The target is nucleoside 2-deoxyribosyltransferase from Pseudomonadota.

Target sequence: MRRIYLAGPMTGLPQLNFPAFHAEAARLRALGYDVVNPAELNPNPNTSWQTCMRVDIRELVTCDAVAMLPGWTSSHGATLEHACAVQCGMEVVLASNILSPRQELGAERAEVCHA

Starting minibinder sequence: MEALEKLSPVMQKIIEKAAKRLRESGLPQTSRNLILMLFEAAEEVDEEDQDIAFKELAENFDIIIEALKEALEKS

Here is the predicted structure of the unmutated complex.
Amino acid sequence: MRRIYLAGPMTGLPQLNFPAFHAEAARLRALGYDVVNPAELNPNPNTSWQTCMRVDIRELVTCDAVAMLPGWTSSHGATLEHACAVQCGMEVVLASNILSPRQELGAERAEVCHA
Amino acid sequence: MEALEKLSPVMQKIIEKAAKRLRESGLPQTSRNLILMLFEAAEEVDEEDQDIAFKELAENFDIIIEALKEALEKS
Repeated sequence: MRRIYLAGPMTGLPQLNFPAFHAEAARLRALGYDVVNPAELNPNPNTSWQTCMRVDIRELVTCDAVAMLPGWTSSHGATLEHACAVQCGMEVVLASNILSPRQELGAERAEVCHA
Repeated sequence: MEALEKLSPVMQKIIEKAAKRLRESGLPQTSRNLILMLFEAAEEVDEEDQDIAFKELAENFDIIIEALKEALEKS
């Protein structure tokens, strides 16, 4: 798991739930993951939902995993993204369960061979 | 055939458009390419139909993908 798409509710929430997306993207990036954040893809709140979904799906299918934010089951957009990820055989996880650094954040590369 | 009959006329038109695009593109019929062509076709319908189409995509995604695969097999 290297490249993660964030999915979760936006419509009808304060600020389109962008703060939650940005906070989780920052957290996961600090753990070394390459994060696709739909709030960064579609920063203009006036862009239609349909256009946003098409842009998002184009990026989603490039990812290794989809990380689901709280409340995703009540979101038409997040539920659709979940279904697309399953169809593509992507790893689907709860974002809150991603606690470990990306495996190539490596003490291995920092180690000096003896002699 | 059976999957297509369960879907709205708007969605049937979208599936036919997506199938035509994928055939004409020459791209392999991977899940990624099926999904990409489907969403591009859905965006092209009249604006008043788009909300219904995207809702149907969210609610019936597996049936829609099966219908698209069936359409590609018959052509």

All structures and binding outcomes described here were computed, and none was measured.

## Design 1

The binder received E43→L and F54→L. E43, in helix 3, had formed a hydrogen bond to target T51 and a salt bridge to R54, while F54, in helix 4, lay against target W49, Q50 and M53. The design ranked far below the start and was dropped. It could not be placed reliably on the target, perhaps because polar and aromatic contacts were removed together.

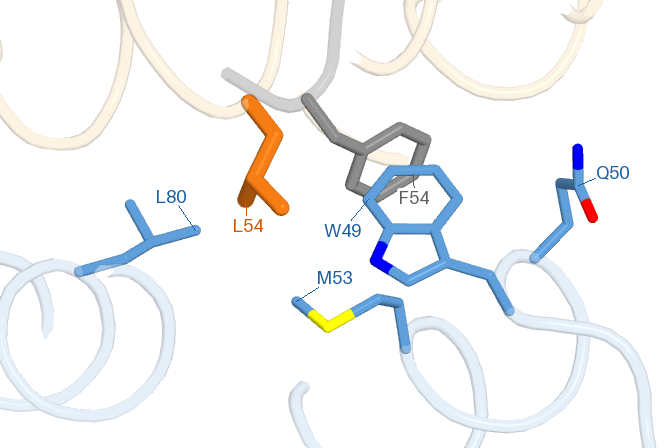
F54→L beside target W49, Q50, M53 and L80, with the old side chain gray, the new one orange and target residues blue. These views use one predicted model apiece and draw its polar contacts as dashes; the discussion ignores those that don't recur across predictions.

## Design 2

A58→F and K69→R altered binder helix 4, where A58 had grazed target H76 and L80, and K69 target Q87. The modelled interface improved, and both mutations were kept. F58 rested on target W49, H76 and L80, plausibly filling space that alanine left empty. Binder R69 and D62 gained hydrogen bonds to target Q87, so either mutation may have contributed.

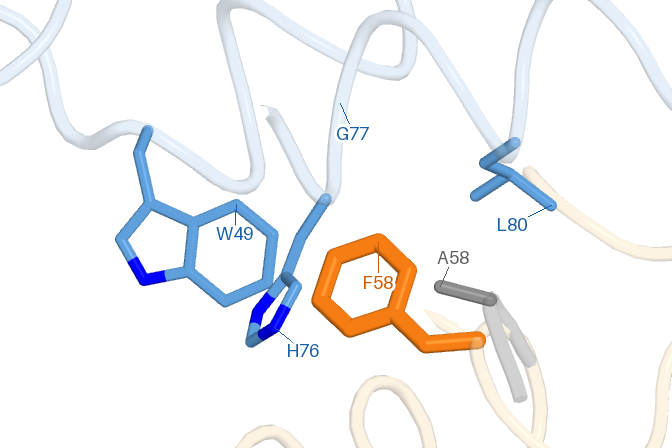
A58→F with target W49, H76, G77 and L80.

## Design 3

L36→Q and E40→Y changed binder helix 3. L36 had contacted target R58 and V61, and E40 had only brushed target R54. The design scored far below the best design so far. Q36 retained target V61 and Y40 reached R58, but binder I35 and F39 left target C84. Weakened nonpolar packing may explain the decline.

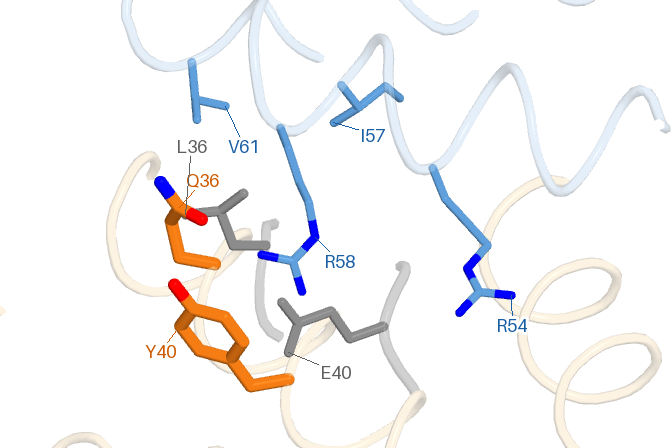
L36→Q and E40→Y with target R54, I57, R58 and V61.

## Design 4

F39→Y added a hydroxyl to a helix 3 ring that sat against target M53, I57, L80 and C84. The modelled interaction got weaker. Y39 hydrogen-bonded to the backbone of target M53 and R54 but left L80 and C84, suggesting that the new bonds did not repay the lost hydrophobic contact.

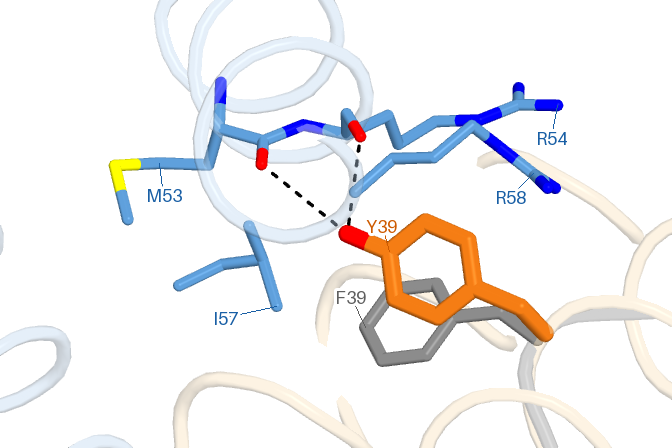
F39→Y with target M53, R54, I57 and R58, the old binder overlaid on the new pose.

## Design 5

L57→F enlarged a binder helix 4 residue that had only marginal contact with target L80. This design ranked higher and became the best design so far. F57 reached target I57, and binder E43 gained a salt bridge to target R58. The larger ring probably filled the hydrophobic interface more fully.

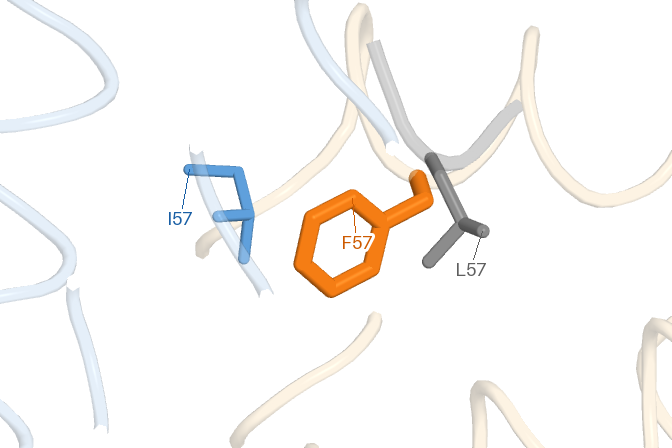
L57→F with target I57, the old binder overlaid on the new pose.

## Design 6

F39→Y was combined with F61→L. Binder F39 now contacted target R54 and I57, while F61, in helix 4, covered target L80, A83, C84 and Q87. By the model, the design was far less likely to bind, and no dependable pose emerged. Y39 had already been unfavorable alone, and shrinking F61 may have added to the cost.

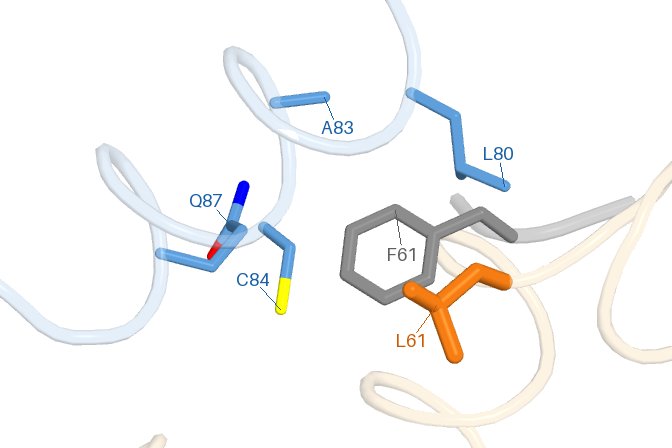
F61→L with target L80, A83, C84 and Q87, the variant overlaid on the earlier pose.

## Design 7

The mutations were F54→Y and K55→L in binder helix 4. F54 had leaned on target R54, and K55 had skimmed target Q50. The ranking was essentially unchanged, and neither was kept. Y54 met target W49, Q50 and M53, while L55 made no lasting contact. Both positions seemed to allow some variation.

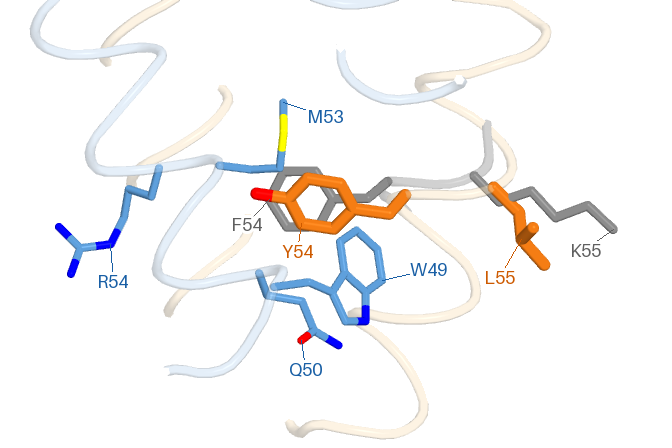
F54→Y and K55→L with target W49, Q50, M53 and R54, the old binder overlaid on the new pose.

## Design 8

F39→L replaced the binder ring lying against target R54 and I57. The design ranked lower. L39 touched the same residues, so contacts alone did not explain the result, although the smaller side chain may have filled the site less well.

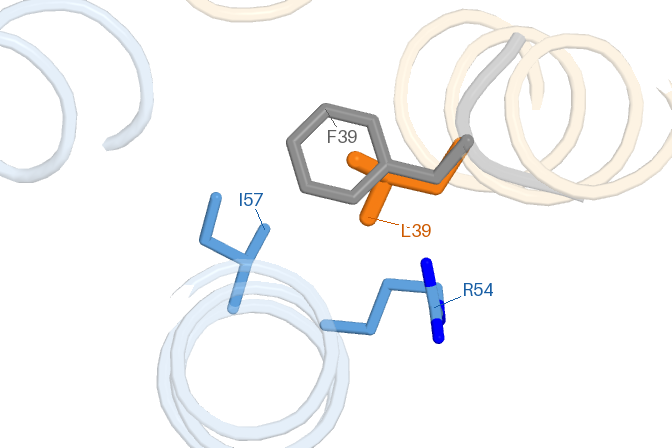
F39→L with target R54 and I57, the old binder overlaid on the new pose.

## Design 9

S31→A removed a hydroxyl from binder helix 3, where serine had hydrogen-bonded to the backbone of target Q87 and touched C88. The modelled interface deteriorated sharply. A31 still lay against both residues, but its hydrogen bond was gone, as was one from binder R69 to the same backbone. The hydroxyl probably anchored this end of the interface.

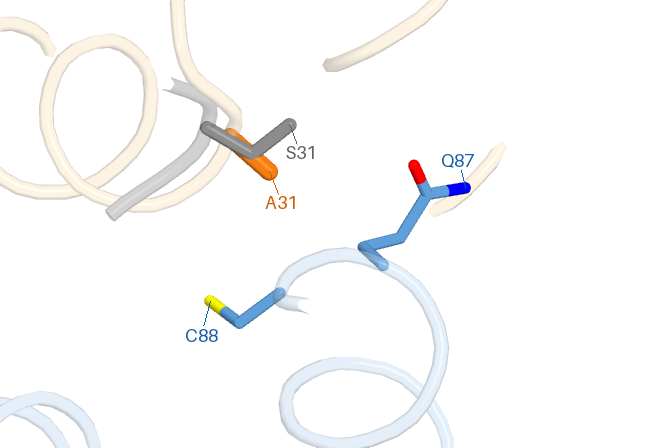
S31→A with target Q87 and C88.

## Design 10

T30→N altered a binder loop residue with no persistent target contact, and D51→P a helix 4 residue that grazed target Q50. The design scored below the best design so far. Neither new residue gained a contact, and binder E43 lost its salt bridge to target R58. Proline may have disturbed the helix, but its effect was not isolated.

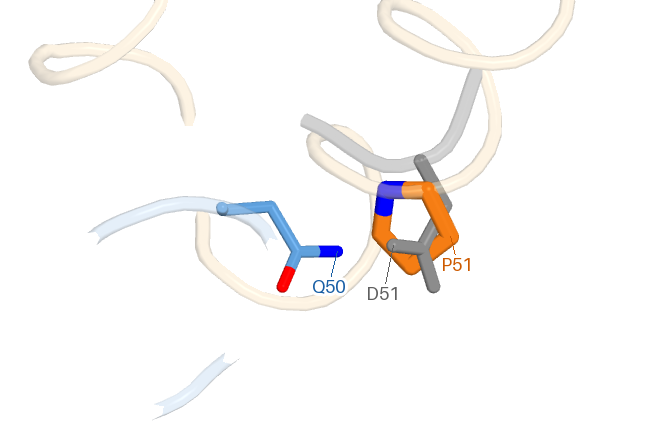
D51→P with target Q50, the old binder overlaid on the new pose.

## Design 11

F39→L was paired with F54→D. Binder F39 had contacted target R54 and I57, and binder F54 target R54. The modelled interaction got much weaker. L39 kept only target I57, and D54 touched target Q50. The decline exceeded that of F39→L alone, suggesting that a short, charged residue at binder position 54 carried a further cost.

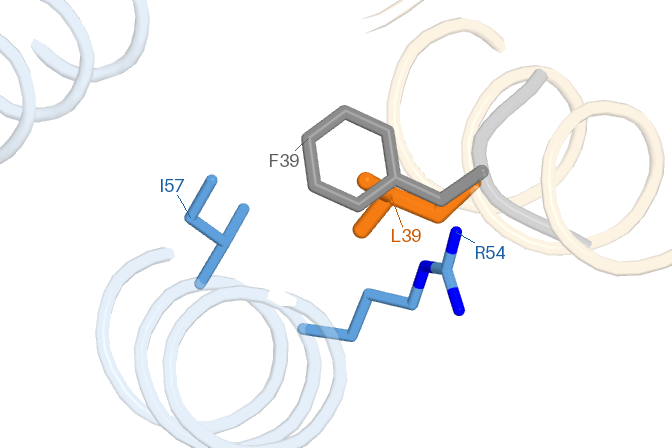
F39→L with target R54 and I57, the old binder overlaid on the new pose.

## Design 12

F57→M put a flexible chain in place of the binder ring touching target I57. The model rated this design less likely to bind. M57 contacted target L80 instead, as the original leucine faintly had. Both comparisons suggested a preference for a bulky, rigid ring here.

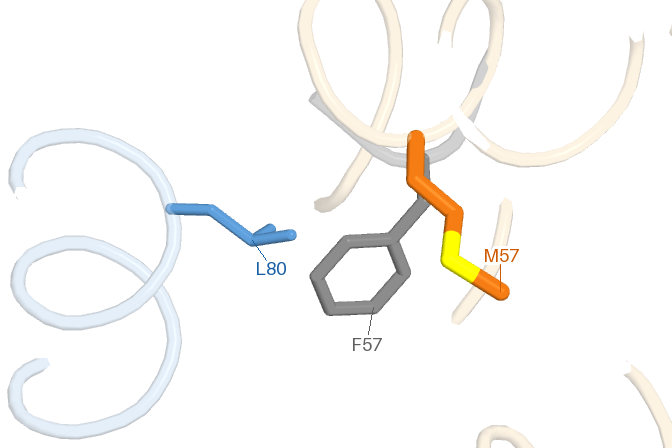
F57→M with target L80, the old binder overlaid on the new pose.

## Design 13

S31→D and E43→R changed the charges along binder helix 3. S31 had hydrogen-bonded to the backbone of target Q87, and E43 had paired with target R58. The design ranked far lower, and its placement was uncertain. Aspartate cannot ordinarily donate serine's hydrogen bond, and R43 would face target arginines, so either could have been responsible.

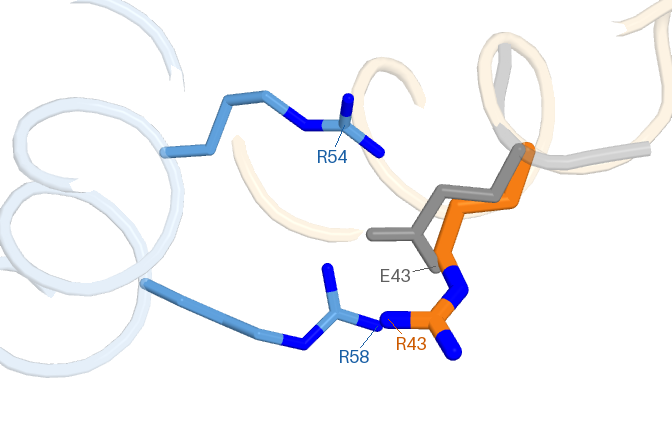
E43→R with target R54 and R58, the variant overlaid on the earlier pose.

## Design 14

R32→F replaced a binder helix 3 arginine that lay on target V61 and hydrogen-bonded to the backbone of V61 and C63. The modelled interface deteriorated greatly. F32 still touched target V61 but could form neither bond, which probably accounted for the loss.

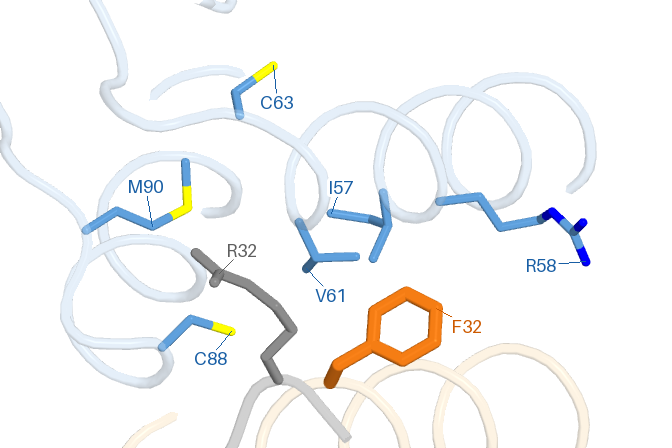
R32→F with target I57, R58, V61, C63, C88 and M90.

## Design 15

The binder received F39→G and A71→E. F39 had rested on target R54 and I57, whereas A71, in helix 4, had no regular target contact. The design scored far below the best design so far. Neither new residue engaged the target. Glycine probably left a cavity and loosened helix 3, although E71 was not tested separately.

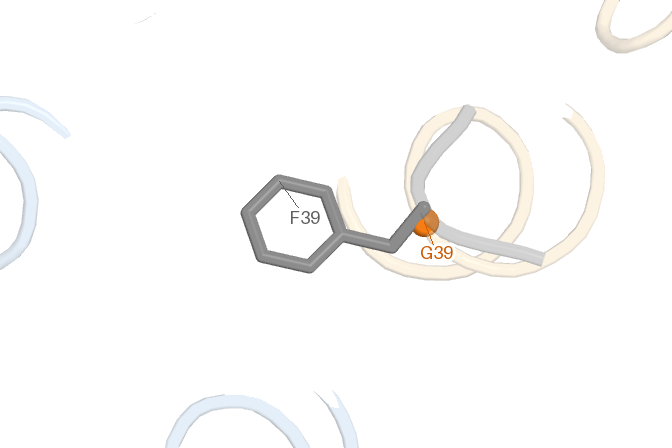
F39→G, with the old binder overlaid on the new pose and no target residue near enough to draw.

## Design 16

R32→N shortened the binder side chain that bonded to the backbone of target V61 and C63. The modelled interaction became far weaker. N32 kept the bond to target V61 but not to C63. Together with R32→F, this suggested that the site needed arginine's reach and hydrogen-bond donors, and possibly its charge.

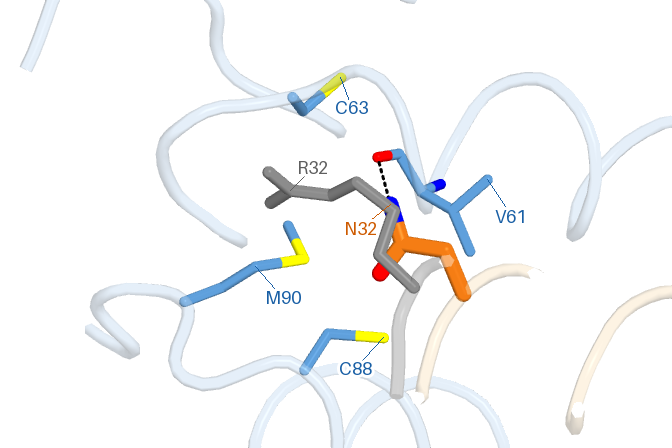
R32→N with target V61, C63, C88 and M90.

## Design 17

L36→W and F54→Q were made together. Binder L36 had contacted target V61, and binder F54 target R54. The design ranked higher, and both mutations were carried forward. W36 lay against target R58, Q54 met target W49, and binder I35 regained target C84. Tryptophan's broad ring suits an arginine side chain, but neither mutation could be credited alone.

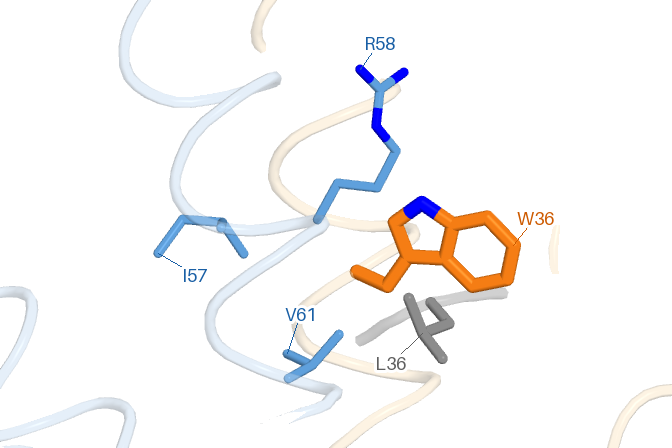
L36→W with target I57, R58 and V61.

## Design 18

E43→M and R69→S replaced two charged binder residues. E43 had touched target Q50 and R54 and hydrogen-bonded to T51, while R69 bonded to target Q87. The modelled interface deteriorated, and the mutations were discarded. M43 touched the same residues without a hydrogen bond, and S69 fell short of the target. Either lost bond may have mattered.

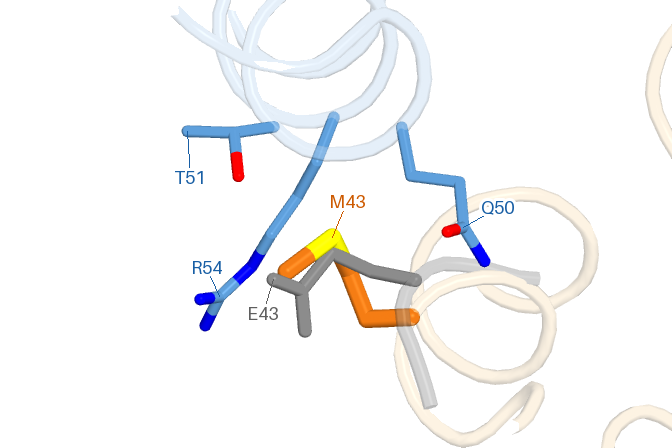
E43→M with target Q50, T51 and R54.

## Overall best design

Design 17 was the best overall and ranked far above the start, with a confidently predicted interface. It carried L36→W, F54→Q, L57→F, A58→F and K69→R.

Final sequence: MEALEKLSPVMQKIIEKAAKRLRESGLPQTSRNLIWMLFEAAEEVDEEDQDIAQKEFFENFDIIIEALREALEKS

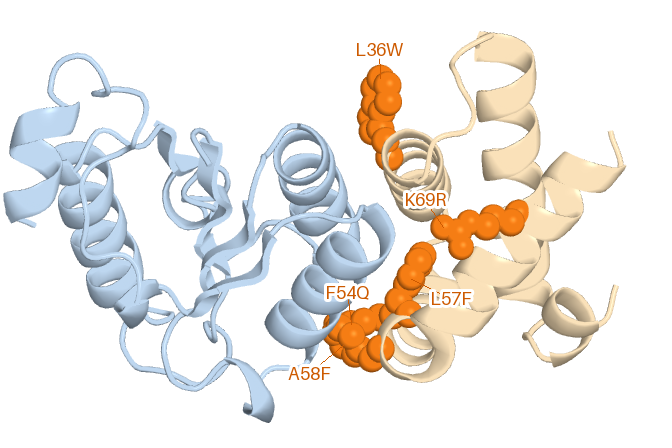
The final complex, with the target pale blue, the binder pale orange and side chains that differ from the start as orange spheres.

The predictions favored a hydrophobic center, with binder helices 3 and 4 covering target W49, M53, I57, L80 and C84. Phenylalanine was preferred over tyrosine or leucine at binder position 39, and over leucine or methionine at 57. Binder F58 and F61 completed this aromatic group, and W36 lay against target R58, although these three positions were varied only alongside others.

Around that center, the predictions favored specific polar contacts. The clearest were binder S31 to the backbone of target Q87, and binder R32 to the backbone of target V61 and C63. Evidence was less direct for binder E43, near target T51 and R54, and binder R69, at target Q87. Binder position 54 accommodated glutamine or tyrosine in paired mutations.

The changes to avoid, by the model, were removing the S31 hydroxyl, replacing R32, and shrinking or hydroxylating F39. Replacing E43, or introducing D54 or P51 into the binder, occurred only in lower-ranked combinations and also warranted caution.